# Minibinder substitutions against a Mycoplasma BspA family leucine-rich repeat surface protein

Target sequence: MKSFKNIIKQKSKKYYLEAKYNSDFTECLEIGYFTNNKGEVQIEQFPETVKKVPSELPKFITSLELAFYKNENSKIEGIQHWSTSNITNMNYMFSGAENFDQDISRWTVKKVTELVDFAPTLSDKNKPHFK

Starting binder sequence: MDIERRIKREMDEVHKEMSRNRLKIRKLRKKLEKRRRRGGGGGGEDEVDELEMLIQLLFLIRQELREKLRELAERLNRHERRKRRRRRRRRR

Predicted starting complex, target first:
């Protein structure tokens, strides 16, 4: 047990916080994150049912990869307030989120360098201005 | 048979495992909270440590599932890009 616990601690020694949700997983109460294999601080992927999140995105998060994969909702309350200026990776952020069409055109995306399959159903007028 | 269909099916399986993982963590967190409310004396500390370790293990498993999902999504995207390039070349 002690040896196994030490192995687990070695693998998860970077930034980490477990997300908190309401009972039916429709609201994220506290944003979770972890350090991924690339060394990025990545947001914990939300359940498909989440339609409300905290308005404040922790500034040390740099990856939103897969964050809302297959999300079921057309709008997710709170993300319109996110400060995305430190984000470098938005790969697959809304992949499979077939109903998603929310105005996020004001997101600051100057540092985003990873942008594959970001939001395939998002209307052009609602998209951030990527270079 | 179809590469695209196989990848999508595997992605769906990984996604379902991630959902089950989330529910397992919720169950263990409820159990951990209950044990902490009863107080930490005696053998209760060992059970708290065991529950914390199991939750950590489930988080490591979730990380592996996320990496698998990302890899599958990249494979699917590469396949779709190759199809678009072949169609463009044939139409010229």

All structures and binding changes described here are computational predictions, and none has been checked by experiment.

## H15Y

H15Y, in the binder's first helix, is predicted to weaken binding. His15 hydrogen-bonds to target Glu48 and rests against Tyr69. Tyrosine adds contact with Gln45 and bonds to the backbone of Phe46 and Glu48, but the binder loses its hold on target Lys5, which may outweigh these gains.

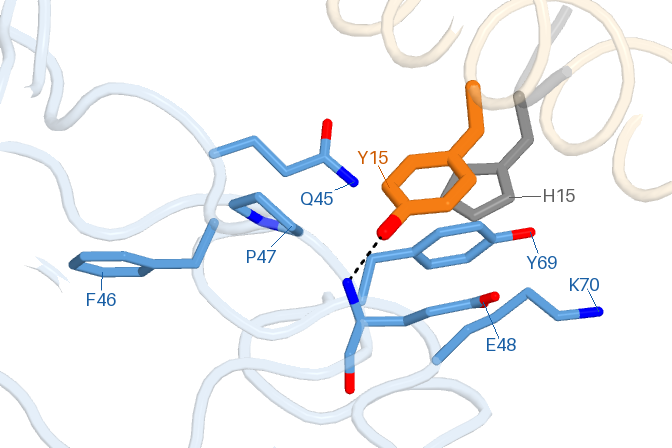
H15Y near target Gln45, Glu48 and Tyr69, with the old side chain gray, the new one orange and target residues blue. Here and below, any dashes link polar atoms that lie close in one sampled model; the text goes by what most predictions agree on, which may be fewer bonds.

## R29A

Predicted binding is essentially unchanged by R29A. Alanine gives up the first helix's salt bridge to target Glu18. The binder shifts and its Arg62 pairs with Glu18 instead, possibly compensating.

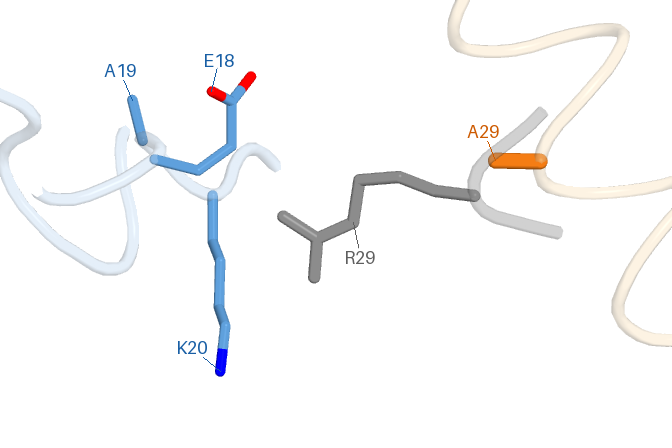
R29A beside target Glu18, Ala19 and Lys20.

## H15M

H15M has no clear predicted effect. Methionine loses the hydrogen bond to target Glu48 but lies against Gln45, Glu48 and Tyr69. Its flexible chain may fit where tyrosine's larger ring is awkward.

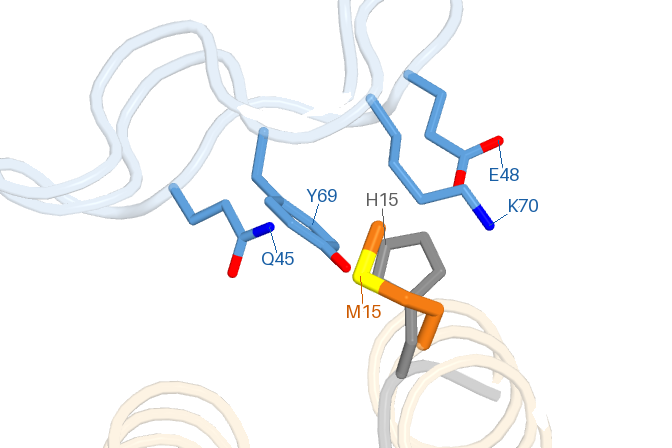
H15M among target Gln45, Glu48, Tyr69 and Lys70.

## R66Q

R66Q, in the second helix, is predicted to improve binding. Arginine contacts target Phe34 and Glu44. Glutamine keeps both, reaches Gln45 and hydrogen-bonds to the backbone of Ile43 and Gln45, while binder Glu67 and Ala73 also gain backbone bonds to the target. A shorter, neutral side chain seems to fit better, despite lost contacts with target Lys5 and Ile8. This design becomes the parent sequence.

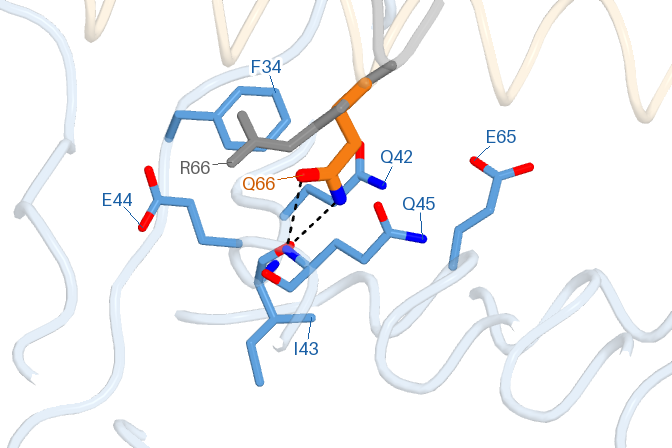
R66Q with target Phe34, Ile43, Glu44 and Gln45.

## L23A

The predicted effect of L23A is negative. Leu23, in the first helix, sits against target Phe25, whereas alanine makes no lasting contact. The aromatic ring probably needs a larger hydrophobic partner.

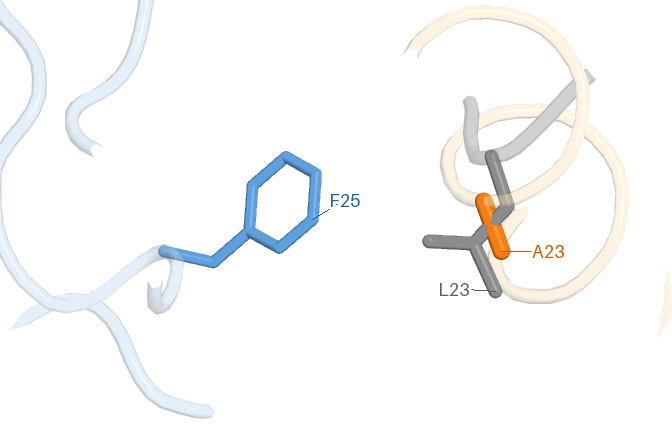
L23A opposite target Phe25.

## Q56F

Q56F leaves predicted binding about the same. Gln56, in the second helix, only grazes target Ile8, while phenylalanine settles against Ile8 and Tyr16. The added hydrophobic contact brings no evident benefit, and glutamine stays.

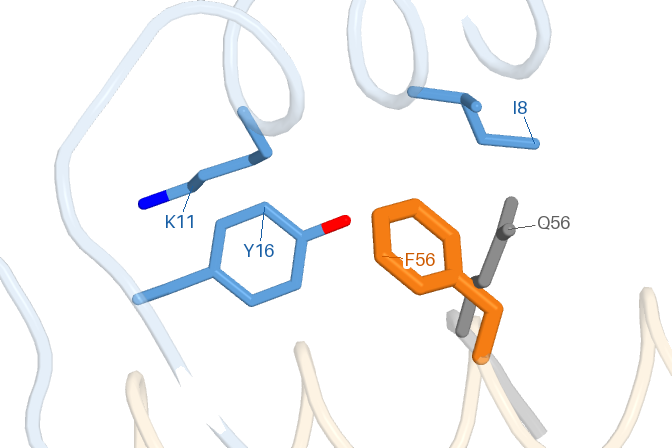
Q56F near target Ile8, Lys11 and Tyr16.

## R70M

With R70M, predicted binding is unchanged. Arg70, in the second helix, touches target Glu65 and lies close to the like-charged Lys38. Methionine removes that repulsion and contacts Gln42 instead, but binder Gln66 loses its bond to the target's Gln45 backbone. These effects may cancel.

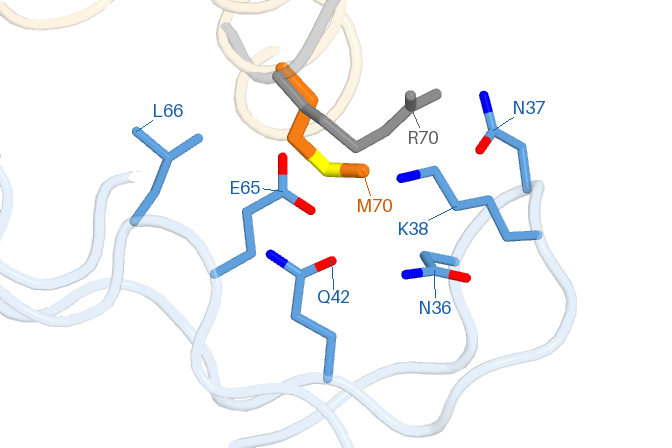
R70M near target Lys38, Gln42 and Glu65.

## R22S

R22S is predicted to impair binding. From the first helix, Arg22 spans target Phe25 and Pro47 and hydrogen-bonds to the Gln45 backbone. Serine retains only Phe25, and binder Arg26 loses its bond to the target's Asn22 backbone. Reach appears to matter, as a new bond from binder Ser19 to target Glu48 does not make up the loss.

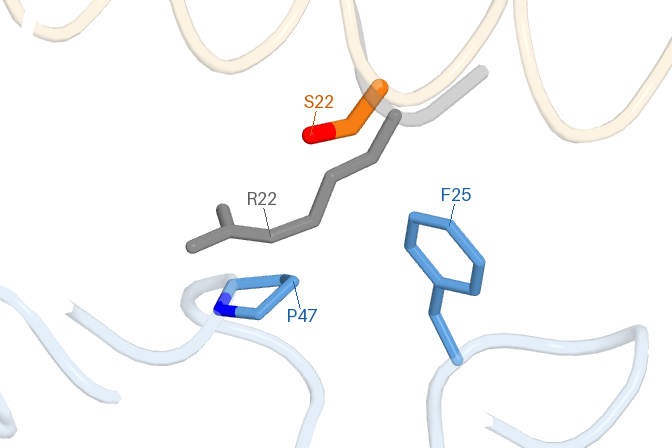
R22S by target Phe25 and Pro47, with the old binder superimposed on the new pose.

## N77H

Predicted binding is improved by N77H. Both side chains meet target Val116 from the far end of the second helix's binding face, so the contacts do not explain the gain, though the ring may cover valine better. His77 joins Gln66 in the parent sequence.

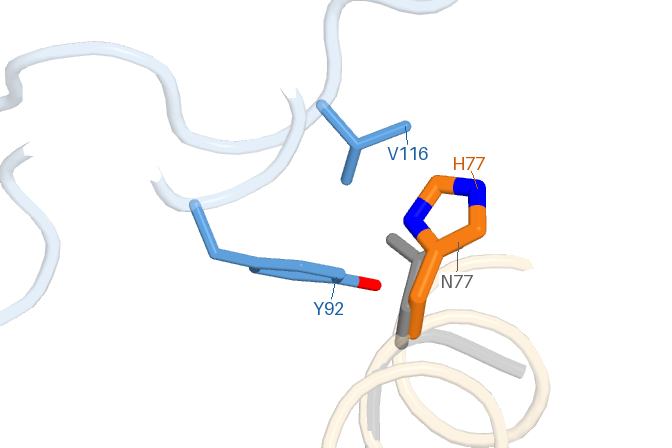
N77H beside target Tyr92 and Val116.

## L23R

L23R reduces predicted binding. Arginine only brushes target Phe25, which leucine contacts firmly. Together with the alanine result, this suggests that the site needs hydrophobic bulk that a long, charged chain does not supply.

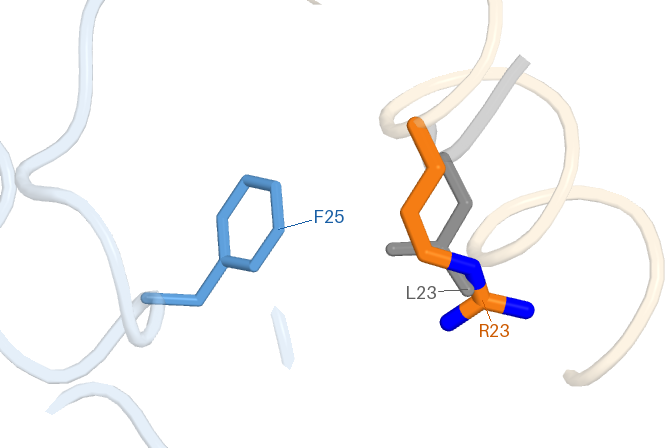
L23R facing target Phe25.

## A73I

A73I is predicted to weaken binding sharply. Ala73, in the second helix, nestles against target Tyr92 and makes a backbone hydrogen bond with it. Isoleucine adds contact with target Leu66 but loses that bond, perhaps because its branched side chain prevents a close approach.

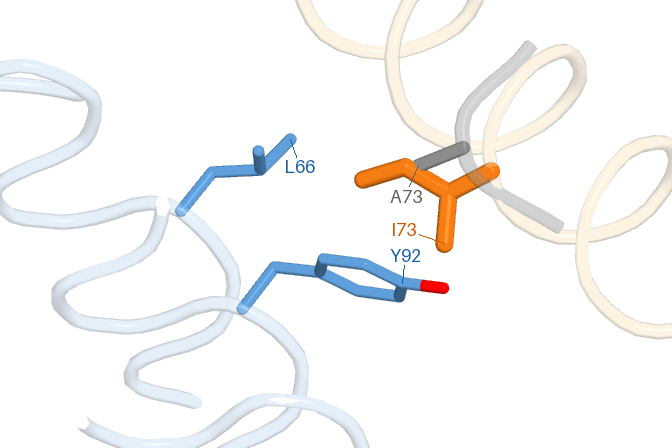
A73I next to target Leu66 and Tyr92.

## A73P

The predicted effect of A73P is strongly negative. Proline keeps both the contact and the bond with target Tyr92, but binder Gln66 loses its bonds to the Ile43 and Gln45 backbone. Proline probably distorts the helix, and both substitutions at this position point to a need for a small, helix-friendly residue.

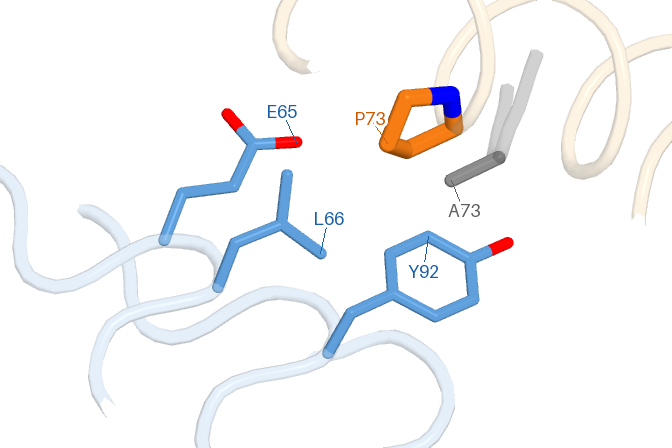
A73P with target Glu65, Leu66 and Tyr92.

## Q63R

Q63R is predicted to impair binding. Either residue touches target Phe34 from the second helix, but with arginine, binder Arg62 loses its salt bridge to Glu18 and Gln66 its bond to the Ile43 backbone. The longer, charged chain may unsettle its neighbors.

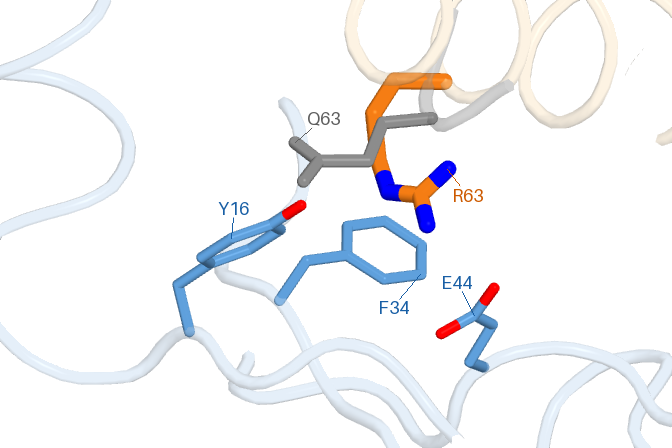
Q63R among target Tyr16, Phe34 and Glu44.

## R26I

Predicted binding is greatly reduced by R26I. Arg26, in the first helix, hydrogen-bonds to the backbone of target Asn22 and Ser23 and lies along Ser23 and Phe25. Isoleucine keeps only Phe25 and cannot donate side-chain hydrogen bonds, so an anchor on this loop is probably lost. The salt bridge from binder Arg62 to target Glu18 also disappears.

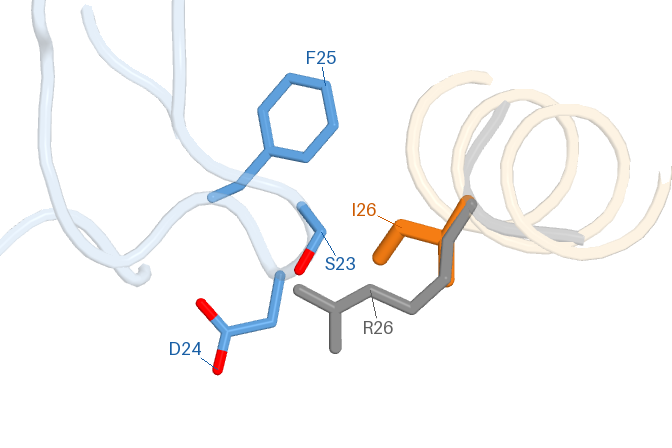
R26I at target Ser23, Asp24 and Phe25, with the old binder overlaid on the new pose.

## E67M

E67M is predicted to strengthen binding. Glu67, in the second helix, contacts target Asn36 and Asn37 and bonds to the Asn37 backbone. Methionine keeps the contacts without the bond, while binder Arg70 now bonds to Asn37 and Gln63 reaches Tyr16, although Arg62 loses Glu18. An uncharged chain may be easier to bury here. Met67 is carried into the parent sequence.

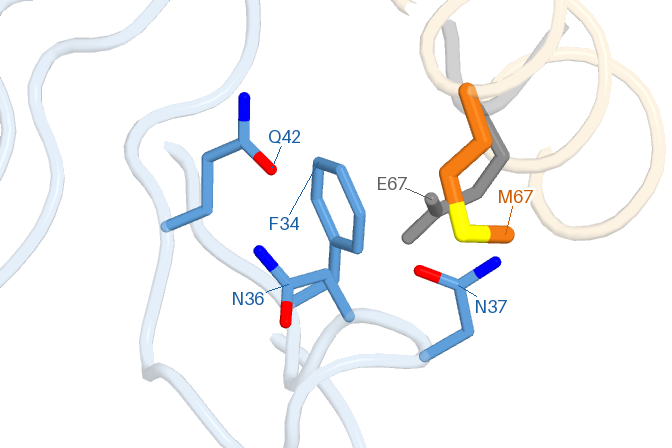
E67M near target Phe34, Asn36, Asn37 and Gln42.

## R29Q

The predicted effect of R29Q is negative. Glutamine replaces the salt bridge to target Glu18 with a faint contact, and binder Phe59 loses Leu17. Alanine was tolerated in an earlier background where Arg62 took over Glu18. No such replacement appears here, which may explain the difference.

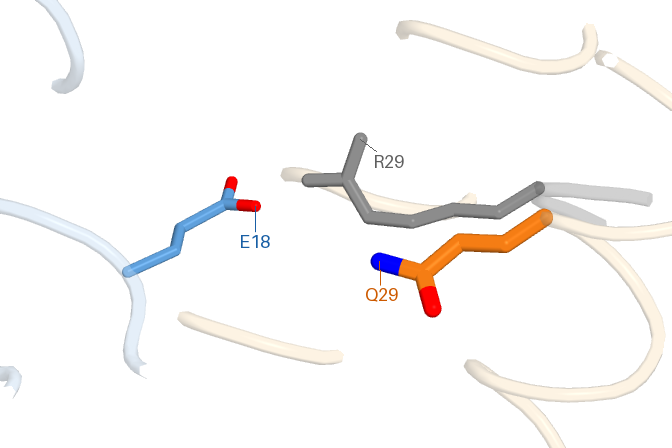
R29Q opposite target Glu18.

## Q66F

Q66F makes little difference to predicted binding. Phenylalanine forfeits glutamine's bonds to the target backbone but contacts Phe34, Gln42, Gln45 and Leu66. Broader packing apparently substitutes for hydrogen bonding, so the earlier gain may partly reflect removing arginine. The parent sequence keeps Gln66.

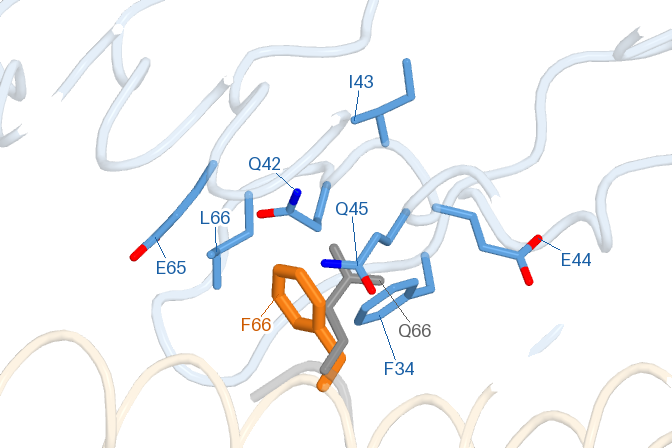
Q66F surrounded by target Phe34, Gln42, Gln45 and Leu66.

## E74Q

Predicted binding holds steady with E74Q. Glutamine preserves the second helix's contact with target Tyr92 and removes a negative charge near Glu65, while binder Arg70 loses contact with Lys38. The repulsion seems to cost little.

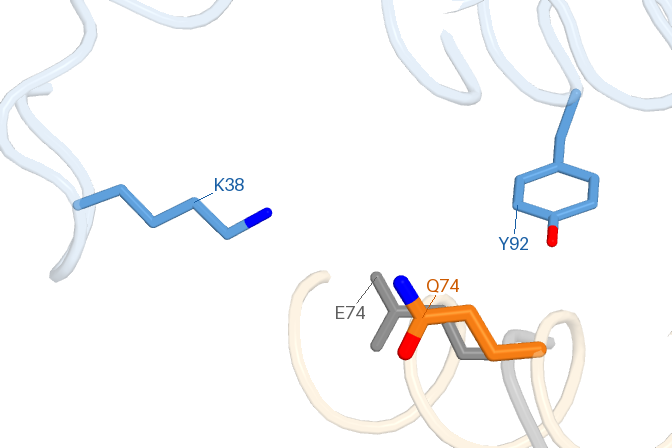
E74Q near target Lys38 and Tyr92.

## R62S

R62S has a neutral predicted effect. Serine drops the second helix's salt bridge to target Glu44. New hydrogen bonds from binder His15 to Gln45 and from Arg26 to the Tyr21 backbone may offset the loss.

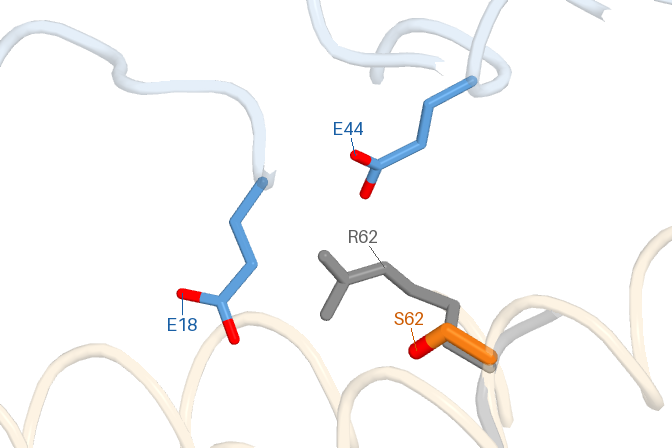
R62S with target Glu18 and Glu44.

## Final design: R66Q/E67M/N77H

The best design carries R66Q/E67M/N77H. It is predicted to bind far better than the starting sequence, with a confidently modelled interface.

Final sequence: MDIERRIKREMDEVHKEMSRNRLKIRKLRKKLEKRRRRGGGGGGEDEVDELEMLIQLLFLIRQELQMKLRELAERLHRHERRKRRRRRRRRR

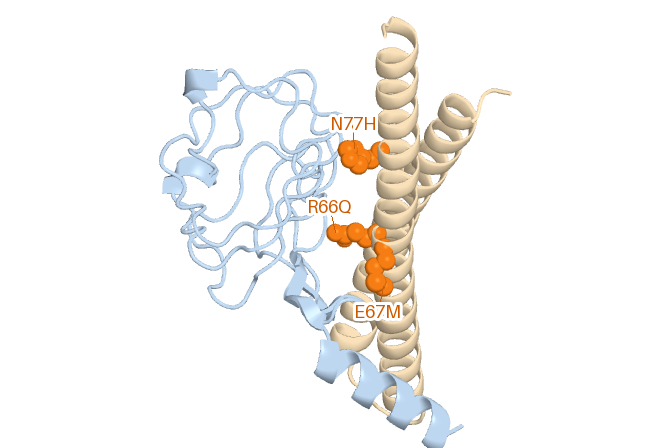
The final complex, with the target pale blue, the binder pale orange and the substituted side chains as orange spheres.

## What the target favors

On the binder's first helix, the predictions favor anchoring around target Phe25. Position 26 needs a long hydrogen-bond donor such as arginine for the Asn22 and Ser23 backbone, position 22 needs similar reach toward Pro47 and Gln45, and position 23 suits a hydrophobic leucine. Arg29 is worth keeping unless another residue pairs with target Glu18. Position 15 accepts histidine or methionine.

On the second helix, they favor alanine at 73 against target Tyr92 and histidine at 77 against Val116. Uncharged residues suit the strands around target Phe34 and Asn36, with glutamine at 63, glutamine or phenylalanine at 66, and methionine at 67. Positions 56, 62, 70 and 74 each tolerate the substitution tried.

The largest predicted losses come from isoleucine or proline at 73 and isoleucine at 26. Tyrosine at 15, serine at 22, alanine or arginine at 23, glutamine at 29 and arginine at 63 are also disfavored. Adding contacts or removing a like-charge pair does not by itself improve predicted binding.